# Pairing with an exposed strand: a minibinder on an alpha/beta hydrolase

## The covered surface

The target is an alpha/beta fold hydrolase from Ciceribacter thiooxidans, possibly one domain of a longer protein. The binder covers a strand of the target running from Arg34 to Ser40, along with the helices and loops around it. Much of this surface is nonpolar: Ile38 on the strand, Phe62 nearby, and Ala146, Ala150, Ile155 and Phe162 on helices. Polar and charged groups, among them Tyr26, Arg34, Thr147 and Glu163, are interspersed with it.

The binder is a 71-residue minibinder. Its strand 1 lies along the target strand and pairs with it through backbone hydrogen bonds, helix 1 sits against the nonpolar helical surface, and strands 2 and 3 reach toward Tyr26 and the loop residues Leu10 and Phe12.

The structures here are predicted, and the verdicts on binding were computed from those structures; nothing was measured.

Target sequence: MQHWYLGPILDFSYSYADTLANLRRYIMENGITRVALIGSSMGGFAAMKLGSDISADLVLAFAPQACLHAAWRERALDRRWPWKMAEIANIGYDGLDVRRAYISSAPASTVLFYDSSLHVDRQHARHMEGLPGVELIEVEGGHHVATPLARAGEITRRLKQFESALELTHEHGAA

Starting binder sequence: MRRRRLLVVVGDVPNDFYRLLLRRLRRLADGDDDVDVDADDEGASDNFRIVARYASGGHTHAIIHLPFDDR

Each mutant below was built on the baseline, meaning the best design so far, and compared with it. At the outset the baseline was the starting binder.

## The start of strand 1 and the neighboring strand 2

The R4G mutant was predicted to be a stronger binder than the baseline. Arg4, near the start of the binder's strand 1, had only grazed the target's Arg34. Gly4 made equally light contact with Thr33, Arg34 and Glu163. Next door, the side chain of the binder's Arg5 gained a hydrogen bond to the backbone of the target's Asn30, while Leu28 on helix 1 lost its contact with Glu163. One plausible reason for the gain is that glycine removed a positive charge from beside the target's own Arg34. R4G was carried forward and became the baseline.

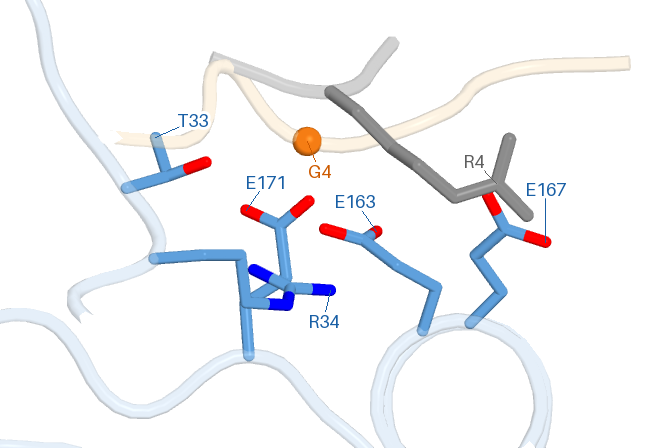
Close-up of R4G near the target's Thr33, Arg34 and Glu163, with the old side chain in gray, the new one in orange and the target's residues in blue. Each close-up shows one of several predicted models, with close polar atoms joined by dashes; a bond that most other predictions lack is treated as absent in the text.

Should the binder carry R49F, its affinity for the target was predicted to fall sharply. Arg49 sits on the binder's strand 2, where it hydrogen-bonded to the target's Tyr26. Phenylalanine has no polar side-chain group with which to replace that bond, which probably contributed to the drop. The mutant's placement on the target was too uncertain for its new contacts to be read, so the baseline kept Arg49.

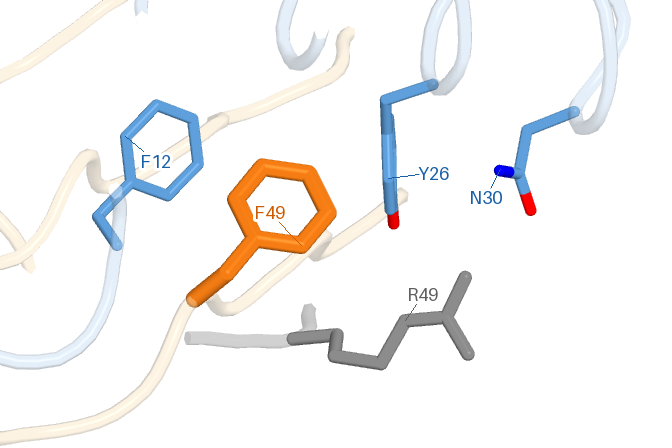
Close-up of R49F, with the mutant laid onto the baseline's pose, near the target's Phe12, Tyr26 and Asn30.

Per the model, R3K probably impaired recognition of the target. Arg3 lies in the loop leading into strand 1 and had brushed against the target's Glu163 and Glu167. Lys3 kept the positive charge but held no steady contact, and the neighboring Arg5 lost its hydrogen bond to the backbone of Asn30. Contacts this light do not fully explain the result. Arg3 stayed in the baseline.

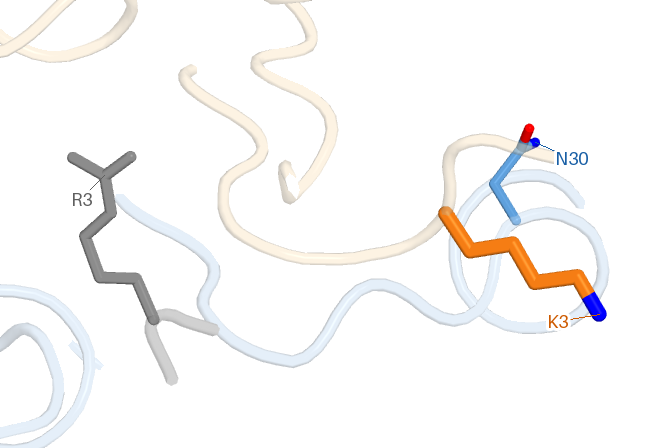
Close-up of R3K, with the baseline binder laid onto the new pose, near the target's Asn30.

Applied to the baseline, R5T + D12L was predicted to disfavor binding strongly. Both positions are on strand 1. Arg5 had paired backbone to backbone with the target's Thr33 and Arg34, lain against Gly31 and Ile32, and bonded through its side chain to the backbone of Asn30. Thr5 kept contact with Arg34 and gained a hydrogen bond to Glu163, but the backbone pairing was gone. Asp12 had lightly touched Tyr5, Ser40, Met42 and Gly43; Leu12 settled against Met42 instead. The lost strand pairing is the likeliest cause, though the two changes were never separated. Neither was kept.

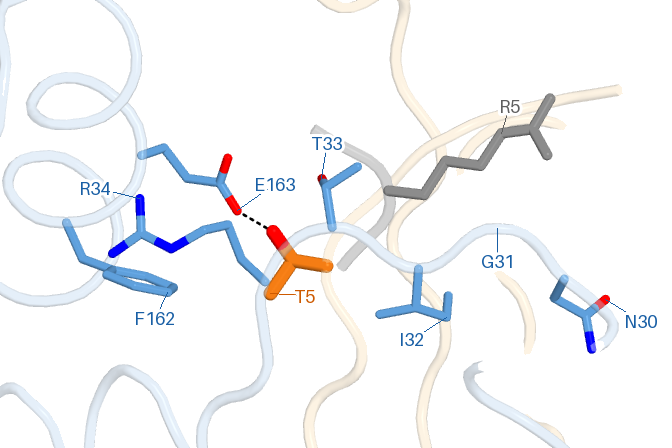
Close-up of R5T near the target's Asn30, Thr33, Arg34 and Glu163.

## Helix 1 and the sheet edges beside it

The R3Q + R24K mutant was set against the baseline, and its predicted binding was far inferior. Gln3, like Lys3 before it, held no steady contact with the target. On helix 1, Arg24 had used its side chain to hydrogen-bond to the backbone of the target's Arg151 while lying against Thr156. Lys24 lost the bond and only skimmed Thr156. Lysine's smaller polar group may be less able to hold that spot, but the pair does not show which change cost more. The baseline was unchanged.

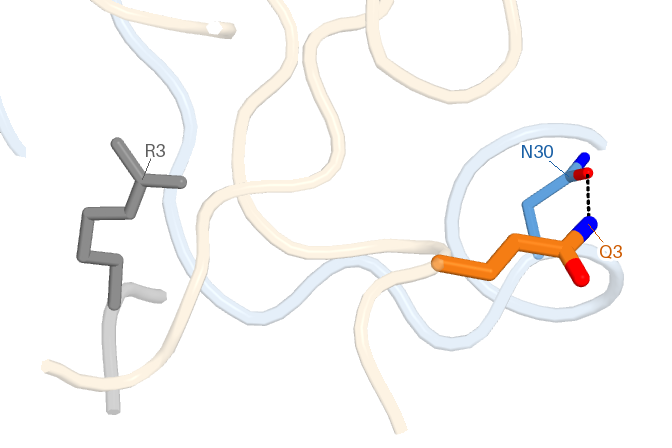
Close-up of R3Q, with the baseline binder laid onto the new pose, near the target's Asn30.

Assessed next was R24K + F68L; the binder was predicted to underperform the baseline. Lys24 again lost the hydrogen bond to the backbone of Arg151, keeping slight contact with Ala150 and Thr156. Phe68, on strand 3, had brushed Glu163, and Leu68 made no steady contact at all. Arg5 also shifted, giving up Asn30, Gly31 and Ile32 for Leu166, while Leu7 gained contact with Ile27. The lost Arg24 bond may have mattered, but the result belongs to the pair. Both original residues remained.

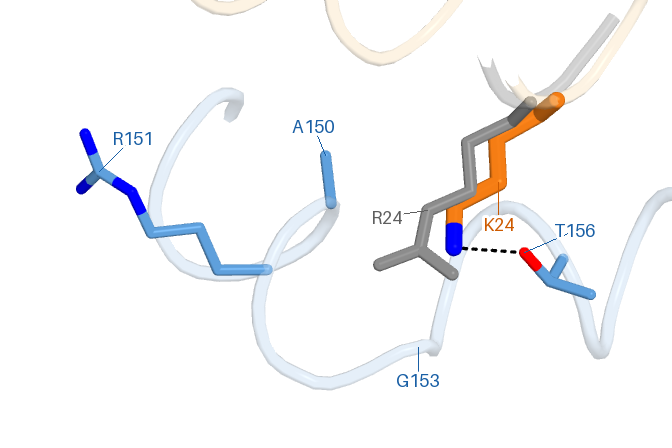
Close-up of R24K near the target's Ala150, Arg151, Gly153 and Thr156.

The R49I mutant was predicted to be a far weaker binder than the baseline. This change returned to strand 2 and the hydrogen bond between the binder's Arg49 and the target's Tyr26. Isoleucine, like phenylalanine, cannot make that bond through its side chain, a likely part of the problem. Here too the predicted placement was unreliable, so no replacement contacts can be described. Arg49 stayed.

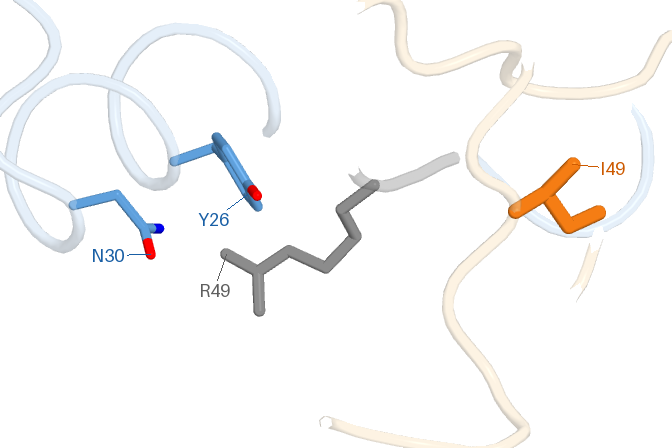
Close-up of R49I, with the mutant laid onto the baseline's pose, near the target's Tyr26 and Asn30.

Should the binder carry L21Q + H65G, its affinity was expected to fall by a wide margin. Leu21, on helix 1, had rested against the target's Ile38. His65, on strand 3, had hydrogen-bonded to Tyr26 and lain against Tyr26, Asn30 and Ile32. The changes put a polar side chain at the first site and removed the side chain at the second. Either could plausibly hurt, but the uncertain pose leaves their shares unresolved. The baseline kept both residues.

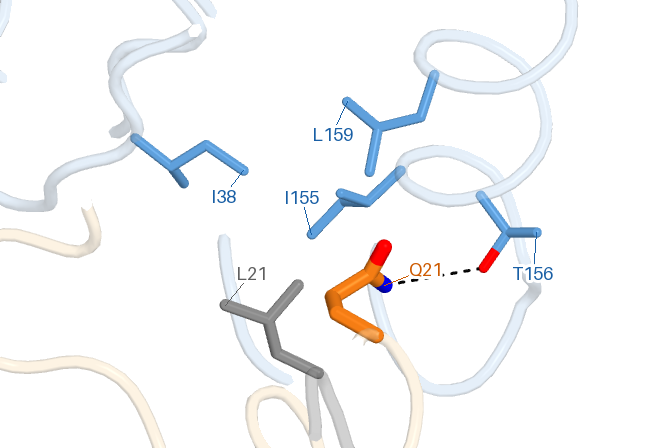
Close-up of L21Q near the target's Ile38, Ile155, Thr156 and Leu159.

Per the model, R3W + L21Y probably impaired recognition of the target severely. Trp3 replaced the arginine that had grazed Glu163 and Glu167, and Tyr21 replaced the leucine beside Ile38. Tyrosine is bulkier than leucine and carries a polar hydroxyl, which may suit that nonpolar site poorly. With no dependable pose, though, neither change can be singled out. The baseline did not move.

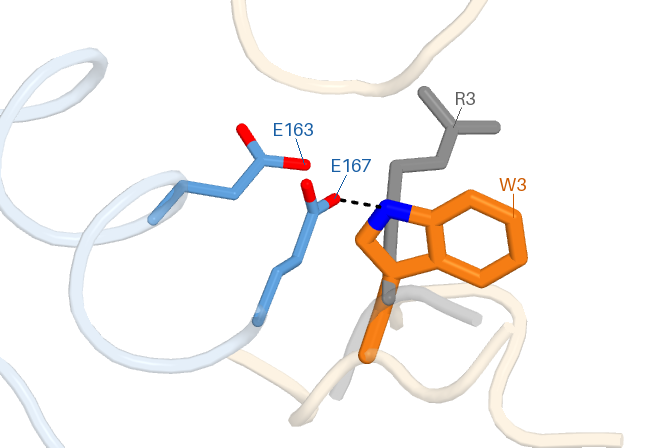
Close-up of R3W near the target's Glu163 and Glu167.

Applied to the baseline, G4S + R24K was predicted to disfavor binding. Ser4 still touched Arg34 and Glu163 lightly but no longer reached Thr33. Lys24 grazed Ala150, Arg151, Gly153 and Thr156 without the hydrogen bond to the backbone of Arg151. Arg5 lost its bond to Asn30 and its contact with Ile32, while Leu7 gained Ile27. The missing Arg24 bond is again a reasonable suspect, but serine's effect cannot be separated from lysine's. Gly4 and Arg24 were retained.

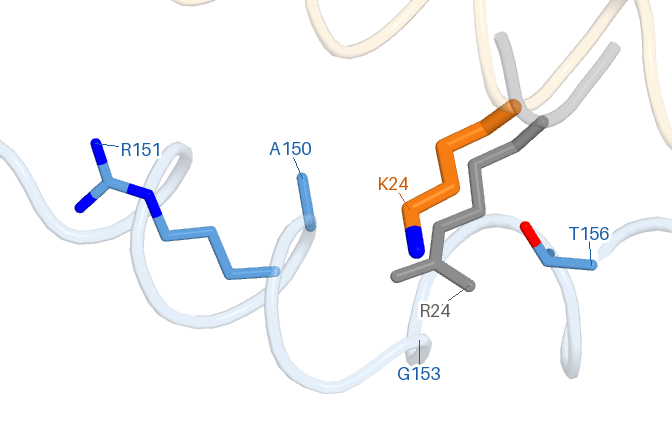
Close-up of R24K, from the mutant that also carried G4S, near the target's Ala150, Arg151, Gly153 and Thr156.

## The far end of strand 1 and the nonpolar pocket

The V13Q mutant was set against the baseline, and its predicted binding was far inferior. Val13, at the far end of strand 1, had lain against the target's Gly39. Gln13 moved to Ser40, touching it and forming a hydrogen bond. Elsewhere, Ala52 gained Phe12 and Ile63 gained Leu23, but Phe17 lost its contact with Ile38. The new polar bond apparently did not repay the loss of nonpolar contact. Val13 was kept.

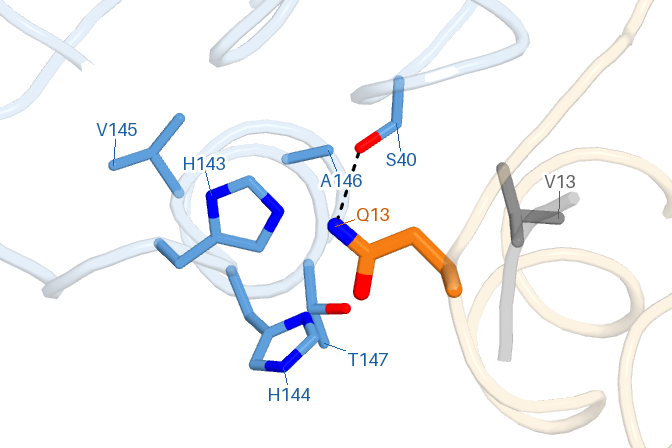
Close-up of V13Q, with the baseline binder laid onto the new pose, near the target's Ser40, Ala146 and Thr147.

Assessed next was F17E + H61F; the binder was predicted to underperform the baseline badly. Phe17, on helix 1, had filled a nonpolar pocket formed by the target's Ile38, Phe62, Ala146, Ala150 and Ile155. Glu17 retained only Ala146 from that group, adding contact with Thr147 and hydrogen bonds to its side chain and backbone. On strand 3, His61 had hydrogen-bonded to Tyr5; Phe61 lost that bond but lay against Tyr5 and Ile9. Asp12 and Ala52 also gained contacts, with Tyr5 and Phe12. Placing a negative charge in a greasy pocket is the likelier fault, though H61F was not tested alone. Both changes were dropped.

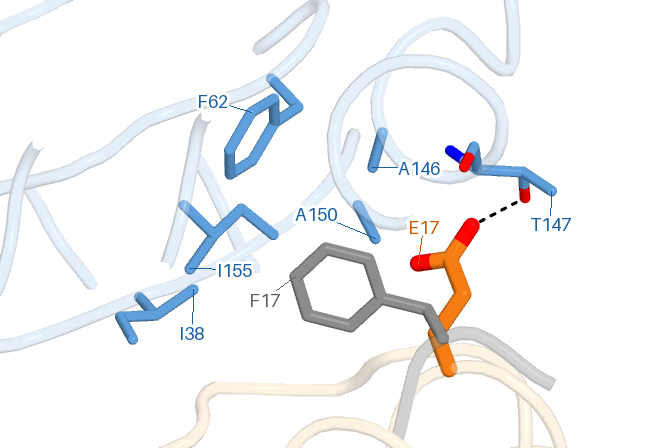
Close-up of F17E near the target's Ile38, Phe62, Ala146, Thr147, Ala150 and Ile155.

The H65P mutant was predicted to be a far weaker binder than the baseline. His65 on strand 3 had combined a hydrogen bond to Tyr26 with contact against Tyr26, Asn30 and Ile32. Proline's side chain has no polar group to restore that bond, a probable reason for the fall. The mutant's own contacts could not be read, because its placement was not trustworthy. His65 stayed in the baseline.

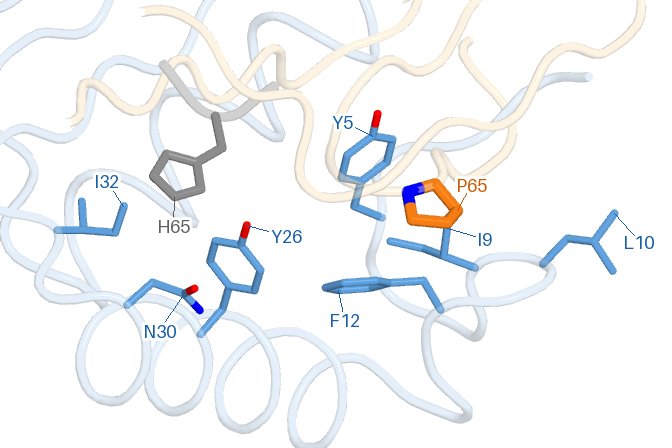
Close-up of H65P, with the mutant laid onto the baseline's pose, near the target's Tyr26, Asn30 and Ile32.

## The length of strand 1

Should the binder carry R5H + G11Q, its affinity for the target was predicted to rise. His5 gave up Arg5's side-chain bond to the backbone of Asn30 and its contact with Gly31, but kept Ile32 and the backbone pairing with Thr33 and Arg34. Gln11 preserved glycine's backbone pairing with Ile38 and Ser40 while adding contact with Gly43, Ala46 and Ala47. Asp16 gained a hydrogen bond to Thr147, and His61 exchanged its bond and contact with Tyr5 for contact with Trp4. The extra surface covered by Gln11 may have helped, but the two changes came together and share the credit. Both were carried forward, and this mutant became the baseline.

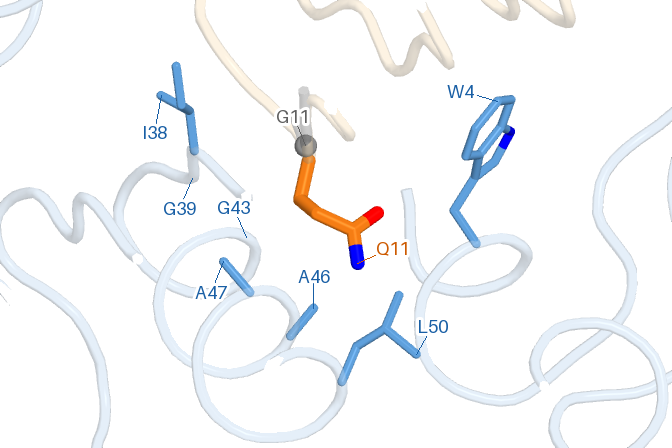
Close-up of G11Q near the target's Trp4, Ile38, Gly43, Ala46 and Ala47.

Per the model, L6Y + L25M probably impaired recognition of the target. Leu6, on strand 1, had lain against Arg34 and Phe162. Tyr6 kept Arg34 but exchanged Phe162 for Glu163. On helix 1, Met25 grazed Leu159 just as Leu25 had. Around them, Gln11 exchanged its contact with Ala47 for a hydrogen bond to that residue's backbone, Asp12 bonded to Tyr5, and Asp16 and Phe17 lost contact with Thr147. The lost nonpolar contact with Phe162 may be to blame, but the changes were not tested apart. The baseline kept both leucines.

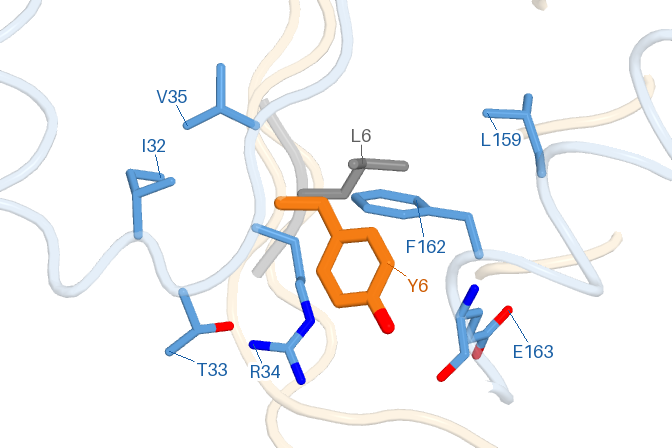
Close-up of L6Y near the target's Arg34, Phe162 and Glu163.

Applied to the baseline, V9A + R53V was predicted to disfavor binding strongly. Ala9 kept the strand pairing with Ala36 and Ile38 and still touched Leu37. Position 53, on strand 2, had no steady target contact before or after. Farther away, Asp16 lost its hydrogen bond and contact with Thr147, and Phe17 also lost Thr147. Alanine's smaller side chain may fill the space beside Leu37 less well, but the listed contacts do not account for so large a drop. Neither change was adopted.

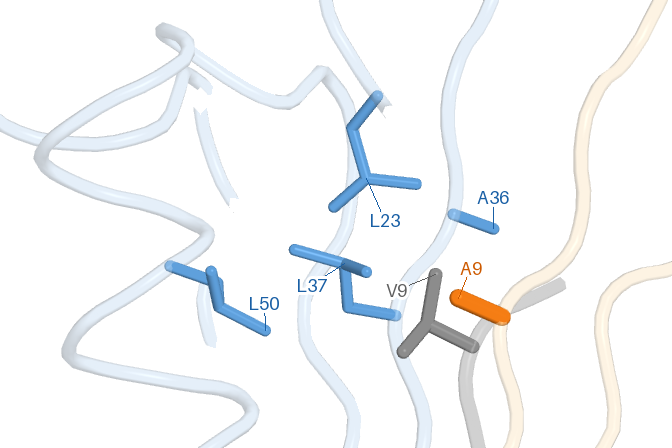
Close-up of V9A near the target's Leu23, Ala36, Leu37 and Leu50.

The overall best was therefore the R5H + G11Q mutant, which also carried R4G from earlier. It was predicted to bind far better than the starting binder, and its modelled placement on the target was confident.

Final binder sequence: MRRGHLLVVVQDVPNDFYRLLLRRLRRLADGDDDVDVDADDEGASDNFRIVARYASGGHTHAIIHLPFDDR

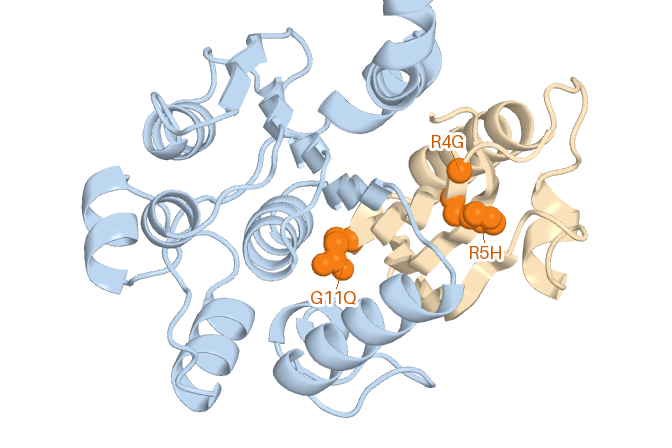
The whole final complex, with the target in pale blue, the binder in pale orange and the side chains that differ from the start shown as orange spheres.

## What this target wants from a binder

The predictions favor a strand that pairs closely with the target's Arg34 to Ser40 strand. In the final binder, positions 5, 7, 9 and 11 carry that backbone pairing. Position 5 tolerated histidine, which kept the pairing, whereas the mutant with threonine lost it and fared much worse, alongside a second change. Position 4 favored glycine over arginine. Glutamine at 11 is promising, but its benefit was never separated from that of His5.

Between and beyond those pairing residues, nonpolar side chains look right. Val13 was clearly preferred to glutamine, even though glutamine gained a hydrogen bond. Leu6, Val9, Phe17 and Leu21 lie against nonpolar parts of the target, and mutants that replaced them did worse, although always with a partner change. Phe17 deserves particular care: its pocket calls for a large nonpolar side chain, and a charge there is a poor bet.

Polar side chains earn their place at a few specific points. Arg49 and His65 both hydrogen-bond to Tyr26, and every replacement tried was predicted to be much worse, with H65G tested only in a pair. Arg24 is best left as arginine, since lysine lost its bond to the backbone of Arg151 each time, though never as the only change. Arg3 also seems worth keeping: lysine alone was unfavorable, and so were the mutants containing glutamine or tryptophan, even if its light contacts do not explain why.

The predictions therefore advise against breaking the strand pairing, putting polar or charged groups into the nonpolar pocket, or removing the side chains that bond to Tyr26. They also caution against judging a change by one new hydrogen bond: several mutants gained one and were still predicted to bind less well.